Q: The target is the MerR regulatory protein from Actinomycetes: MRHYHQIGLLPEADRDSSGYRRYGAKAVVSLIKIRTLANAGVPLSQIGRMLQADASTFAEAVQQIDSRLHDEIERLETSRKQIAQLAAGDSLALPPEVISYLDLLREIGVSERIVEAERDGWILVVAAWPEDIPAVMAAKIAQLDDPQLVRLYRILSEIFENDDAGDDDPRLAEAADIMADLAEQAYTSGEINPDEVAHDDPPFDLLDALAVESDPRVERLLGLMRERGWAGWIRMERLAEPPDYDERVRGNAKRSADYSFEGAVRDLATGTSHRSRFTSEKGKP

The starting minibinder is: MDLILFFLFVWFFLNFFPNKKMRRRFIEFFERVLEVMRRGDDEDQPEEALEIVEEFREEEEEEEEE

The predicted pose of the binder on its target:
Amino acid sequence: MRHYHQIGLLPEADRDSSGYRRYGAKAVVSLIKIRTLANAGVPLSQIGRMLQADASTFAEAVQQIDSRLHDEIERLETSRKQIAQLAAGDSLALPPEVISYLDLLREIGVSERIVEAERDGWILVVAAWPEDIPAVMAAKIAQLDDPQLVRLYRILSEIFENDDAGDDDPRLAEAADIMADLAEQAYTSGEINPDEVAHDDPPFDLLDALAVESDPRVERLLGLMRERGWAGWIRMERLAEPPDYDERVRGNAKRSADYSFEGAVRDLATGTSHRSRFTSEKGKP
Amino acid sequence: MDLILFFLFVWFFLNFFPNKKMRRRFIEFFERVLEVMRRGDDEDQPEEALEIVEEFREEEEEEEEE
């Protein structure tokens, strides 16, 4: 009672001969309305505006509250389904469109090893950007109409299915041809802009060094991509003056005399991990 | 997830994503995740990765309210 008077939701009651407040039936009805709306999660400031509105404005506000409650019920039911999946031993569910995309990768011949890695990557992306997933998945599915991308997935599946294949695998050169062609198409169409990343600091080079350390075939791919005019892995950079590479001899790699992948790796190895700058003092960046 | 396979995923994801603003945000996110994966403290990796995800989700929601 007293709280609602303090914020102006109830009119002041008459006082009896002892100075105590007393409330008529209209005040009780108003209190019931306020309690009903408050229990439905409506902020007290909004309740005040609703009670002062005309009947059509009040009805519209109630309809909006009902719509929000309906949406919350759907969200909670989704959460209950996710918990039931965990109780049954299932992993956290992905959106149906992501599951369909992963199945499409299997249909075009992508290995389970790569599909499982894609699944893990999509779990991270979905958690960070859930509202963007429908548009992102539509774009990714449309990209699978490109036969070059499908072939790249298949080649990489074959290469990385076996850990004992060396860095001299001739399929690495074919993969690099496709990767460079796709990068060039994206650059030409404006989908990527290497100039935005051309001023990247040394930590970007450290992450590429981590990729190289993970597998010697990655080091070979980076070298093959430099021969084709592209540097970097995570942040790709179009080289201003590419090595002496003739497209007529694609796949028959001519070693560029002005290319030195080992020199780039040494420079990366002397860098610092300033990306490990610390966030532990409640300092989420 | 195997680091090599994570790098393949990131390559496919970033090089075919058309929105330049979102691409920059994705690069920053993946760089943070890679740093957590590179550390030798496996006990804290899931909690640190979750914190990164929640941070980027909150920033994205603030930008959409603009």

A: Every structure and outcome here comes from computation, and no affinity is measured.

Q: Are Met1 to Ala, Leu8 to Tyr, Arg23 to Ile and Glu31 to Phe together expected to increase the binder's affinity?

A: No; a large decrease is expected, so the starting sequence remains the working design. The binder's Leu8 normally lies against target Phe160 and Trp233, and its Arg23 hydrogen-bonds to the backbone of target Glu191. The mutant cannot be placed reliably, so contacts cannot show which substitution is responsible.

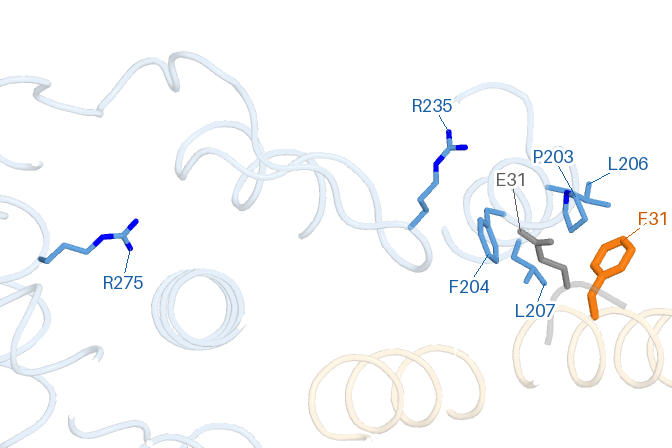
Glu31 to Phe near target Pro203, Leu206 and Leu207, with the old side chain gray, the new one orange and target residues blue. Dashes in these pictures mark polar contacts in a single prediction; the description keeps to bonds found in a majority of the models.

Q: Which better describes the mutant with Lys20 to His, Phe29 to Trp, Glu35 to Gln and Glu60 to Trp: a stronger binder or a weaker one?

A: A much weaker one, by prediction, and it is dropped. Binder Phe29 and Glu60 both rest against target Trp129, so tryptophans there might crowd it. That is a guess, since no dependable binding arrangement emerges.

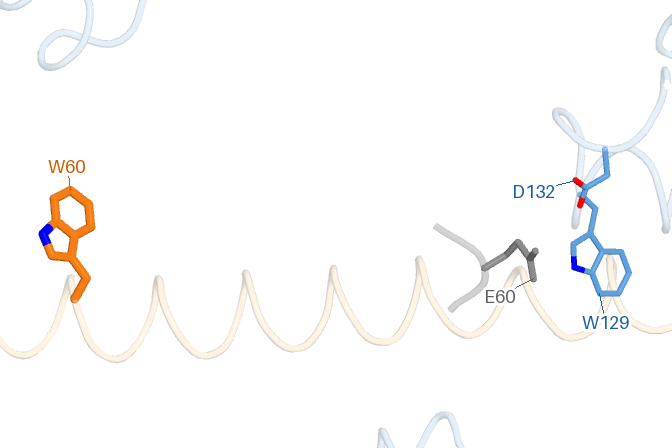
Glu60 to Trp, overlaid on the earlier design's pose, with target Trp129 and Asp132.

Q: Give me a call on Phe7 to Gln: keep, cut, or indifferent?

A: Keep; predicted binding improves. Phe7, in the binder's first helix, contacts target Leu210, Ala211, Trp233 and Ile234. Glutamine stays against Ala211 and hydrogen-bonds to the Leu210 backbone, while binder Trp11 gains a hydrogen bond to the target's Trp233 backbone. Exposed backbone groups may make this spot better suited to an amide than a ring.

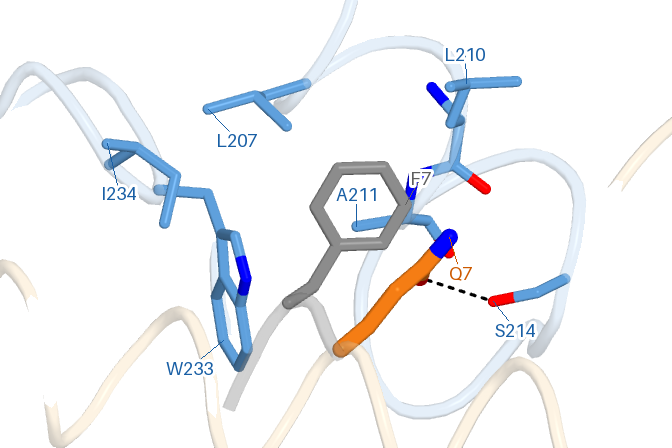
Phe7 to Gln among target Leu210, Ala211, Trp233 and Ile234.

Q: Characterise the effect of Leu5 to Glu with Glu31 to Ala.

A: Favourable: modelled binding improves, and both join the working design. Leu5 merely leans on target Arg113, whereas glutamate adds a salt bridge. In the second helix, Ala31 removes a charge from a nonpolar patch, retaining target Leu207 and exchanging Leu206 for Pro203. Either could account for the gain.

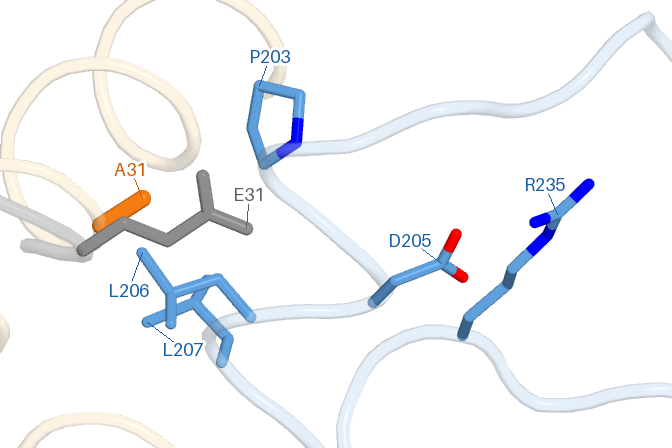
Glu31 to Ala beside target Pro203, Leu206 and Leu207.

Q: Does binding get worse or better with Arg25 to Asn?

A: Most likely neither, the prediction says, so arginine stays. Both side chains only graze target Trp129, which suggests the position contributes little.

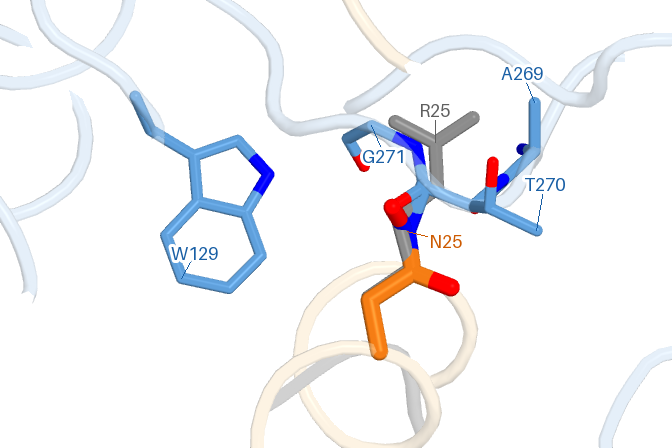
Arg25 to Asn near target Trp129.

Q: Are Phe12 to Leu and Arg57 to His expected to increase affinity?

A: No; a decrease is expected, and the pair is rejected. Binder Phe12 sits among target Leu149, Leu152, Tyr153 and Leu156, and the smaller leucine loses Leu149 and Leu152. His57, in the third helix, gains a hydrogen bond to the target's Ala128 backbone. Poorer pocket filling is a possible cause, but it is not isolated.

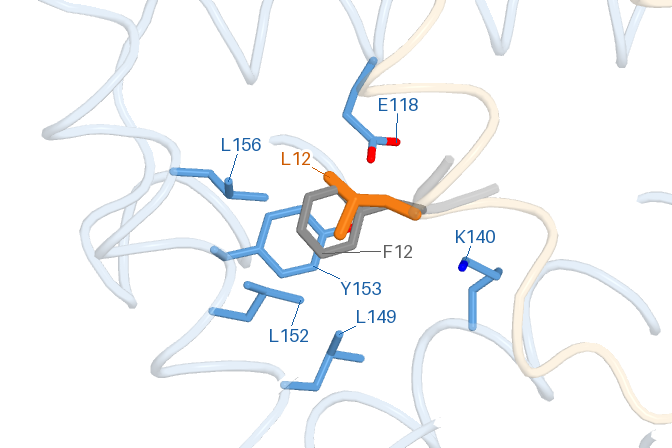
Phe12 to Leu among target Leu149, Leu152, Tyr153 and Leu156.

Q: Is the mutant with Phe13 to Val and Ile27 to Tyr stronger or weaker than the working design?

A: Far weaker in the model, so neither is kept. Valine retains target Trp122 but loses Val125 and Val136. Tyr27 retains target Phe204 and reaches Ile234, but gives up Pro203 and Leu207. The whole binder shifts, perhaps because one side chain is too small and the other too bulky.

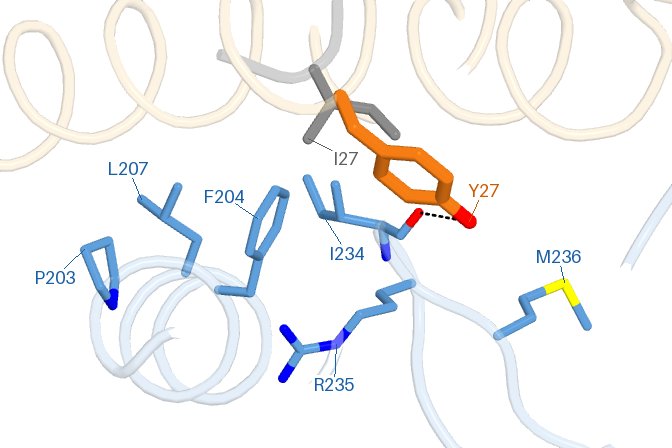
Ile27 to Tyr with target Pro203, Phe204, Leu207 and Ile234.

Q: Keep, cut, or indifferent on Phe6 to Leu, Leu8 to Ile and Glu64 to Arg?

A: Keep all three; computed binding improves. Glu64 sits near the similarly charged target Asp132, whereas arginine forms salt bridges with it and Glu131. That may outweigh the losses: Leu6 slips away from target Leu124, and Ile8 leaves Trp233 while holding Ile114 and Phe160. Their separate effects are unknown.

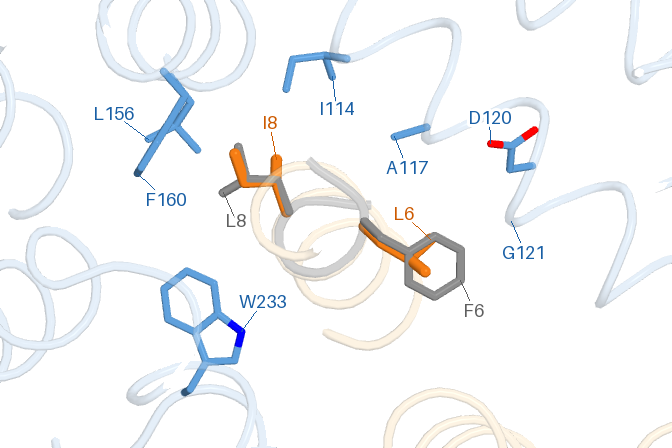
Leu8 to Ile and Phe6 to Leu with target Ile114, Gly121, Phe160 and Trp233.

Q: How would you characterise Glu5 to Asp, Ala49 to Ile, Arg57 to His and Glu62 to Arg?

A: Favourable: binding is predicted to improve, and all are carried forward. Asp5 preserves the salt bridge to target Arg113, which binder Asp2 now joins. His57 again adds a hydrogen bond to the target's Ala128 backbone, and binder Gln7 gains one to target Trp233. Ile49 only brushes target Leu124, and Arg62 has no lasting contact. The added polar links may explain the gain, though none is tested alone.

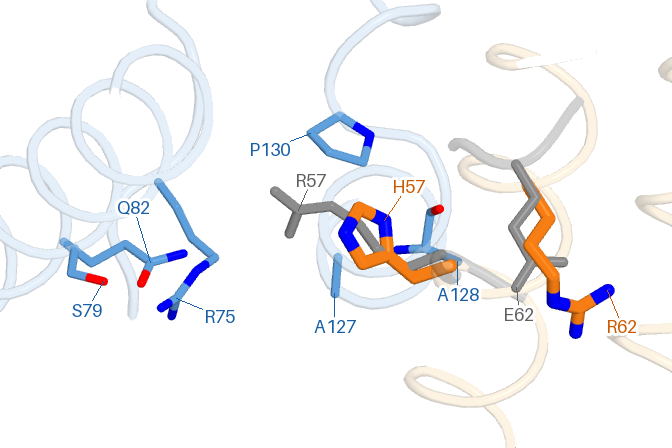
Arg57 to His and Glu62 to Arg, shown with target Ala127, Ala128 and Pro130.

Q: Is binding worse or better with Ile4 to Leu and Phe12 to Leu?

A: Probably neither, by prediction, and the working design stands. Leu4 retains target Phe160 and Asp215 but loses Ser214. Leu12 again loses target Leu149 and Leu152, so the smaller side chain is evidently tolerable in some combinations.

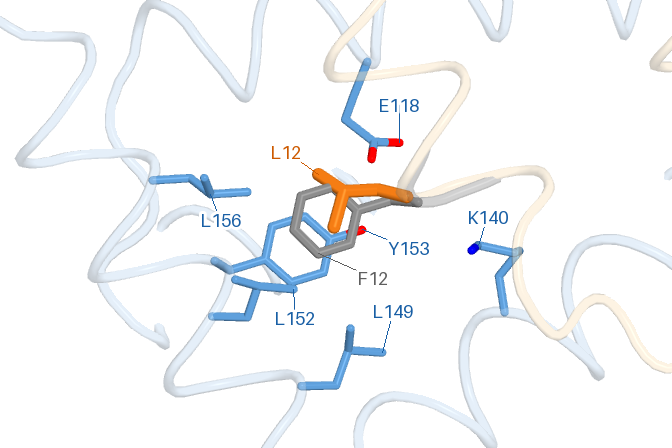
Phe12 to Leu with target Lys140, Leu149, Leu152, Tyr153 and Leu156.

Q: Should Phe29 to Asn with Phe56 to Ala increase affinity?

A: No; a steep decrease is expected, and both rings stay. They lie against target Trp129, with Phe29 also reaching Leu124. The replacements still touch Trp129, but Leu124 is lost. They probably cover less nonpolar surface, and may also support the binder's helices less well.

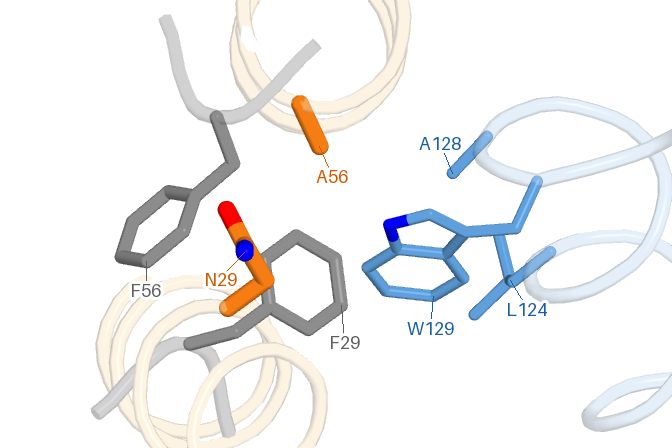
Phe29 to Asn and Phe56 to Ala around target Leu124, Ala128 and Trp129.

Q: Stronger or weaker with Met1 to Glu, Leu6 to Ile, Arg24 to Gly and Phe29 to Met?

A: Much weaker, as modelled, so the mutant is discarded. Gly24 forfeits a salt bridge to target Asp201 and may loosen its helix. Glu1 leaves target Asp120, the binder's Asp2 loses its bridge to target Arg113, and Ile6 remains peripheral. Met29 preserves contact with target Leu124 and Trp129, so the contacts alone do not implicate it.

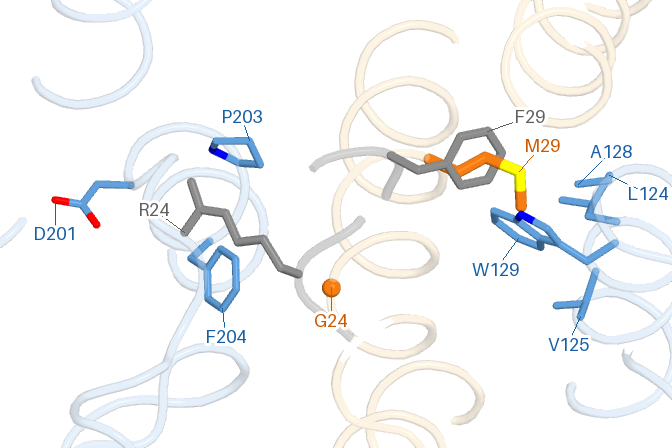
Phe29 to Met and Arg24 to Gly with target Leu124, Trp129 and Asp201.

Q: What is your call on Gln7 to Ala, Phe16 to Leu, Glu28 to Asp and Ala31 to Trp?

A: Cut; predicted binding worsens sharply. Ala7 keeps only its backbone hydrogen bond to target Trp233, and binder Trp11 loses its bond to that residue. Leu16, in the binder's loop, trades target Leu182 for Leu149, and Asp28 leaves target Pro203. Trp31 adds target Leu206, without rescuing the mutant. The blame cannot be divided.

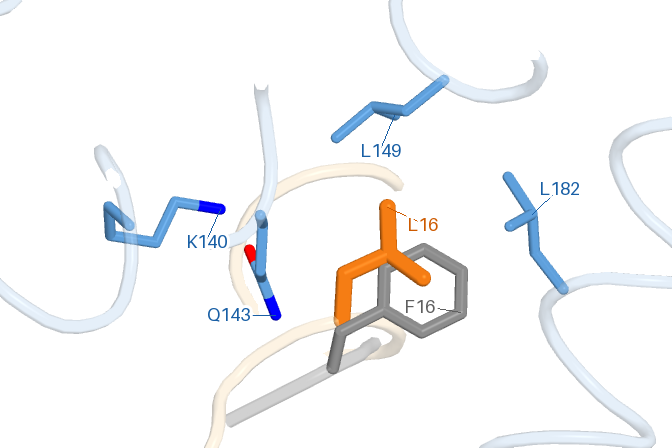
Phe16 to Leu near target Gln143, Leu149 and Leu182.

Q: Characterise Gln7 to Leu, Phe12 to Leu, Phe26 to Met and His57 to Arg.

A: Unfavourable: computed binding suffers, and none is adopted. Leu7 touches target Leu210 but cannot make glutamine's side-chain hydrogen bond. Leu12 loses target Leu149, Leu152 and the backbone bond to Lys140, while Met26 loses target Val136. Arg57 bonds to the backbone of target Ala127 instead of Ala128. Several modest losses may add up.

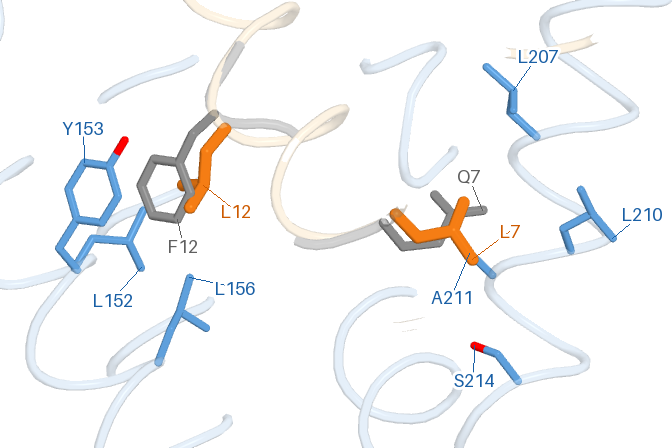
Phe12 to Leu and Gln7 to Leu with target Leu152, Tyr153, Leu156, Leu210 and Ala211.

Q: Does binding get worse or better with Arg25 to Asn, Ala31 to Arg, Glu60 to Arg and Glu61 to Asp?

A: Most likely neither, according to the model, so nothing changes. Arg60 turns repulsion from target Asp132 into a salt bridge, but Asp61 brings negative charge near target Glu131. Arg31 swaps target Leu207 for Leu206, and Asn25 remains marginal. Gains and losses may cancel.

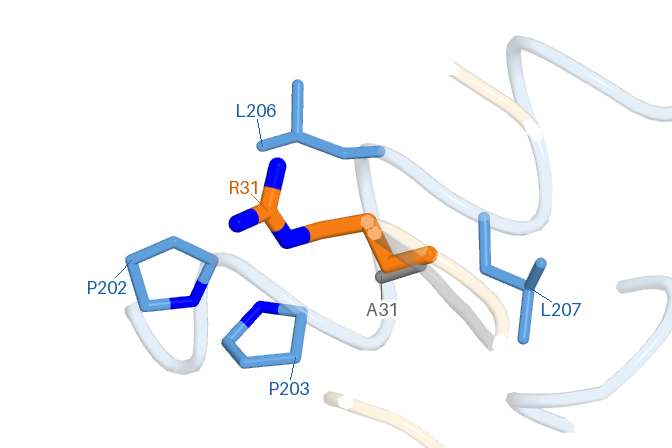
Ala31 to Arg beside target Pro203, Leu206 and Leu207.

Q: Which design is best overall?

A: The working design, which has a confidently modelled interface and is predicted to bind far better than the start. It carries Asp5, Leu6, Gln7, Ile8, Ala31, Ile49, His57, Arg62 and Arg64.

Its sequence is: MDLIDLQIFVWFFLNFFPNKKMRRRFIEFFARVLEVMRRGDDEDQPEEILEIVEEFHEEEEREREE

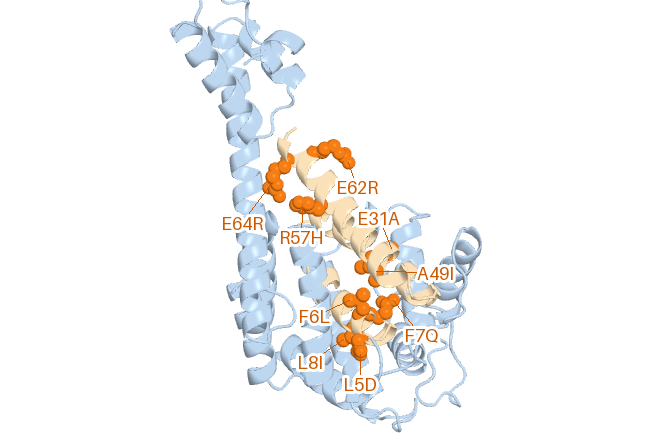
The final complex, with the target pale blue, the binder pale orange and side chains that differ from the start as orange spheres.

Q: What does this target want from a binder?

A: The predictions favour a large nonpolar core. Binder Trp11, never varied, meets target Leu152, Met179 and Trp233. Phe12 fills the neighbouring pocket, though leucine can be tolerated. Phe13 covers target Trp122, Val125 and Val136, Phe16 reaches target Leu182, and Phe26, Phe29 and Phe56 gather around target Trp129. Ile27 and the small Ala31 suit the target's Pro203 and Leu207 patch.

Around that core, they favour matched polar groups. Glutamine at binder position 7 is the only gain shown in isolation. Combined mutants support acids at 2 and 5 facing target Arg113, Arg24 facing target Asp201, and His57 by the target's Ala128 backbone. Arg64 suits the acidic edge at target Glu131, although its salt bridges do not persist in the final model.

The predictions discourage shrinking the rings at 13, 16, 29 and 56, adding bulky aromatics at 27 or 31, and replacing Gln7 with a nonpolar residue. These warnings rest largely on substitutions made together, so each is provisional.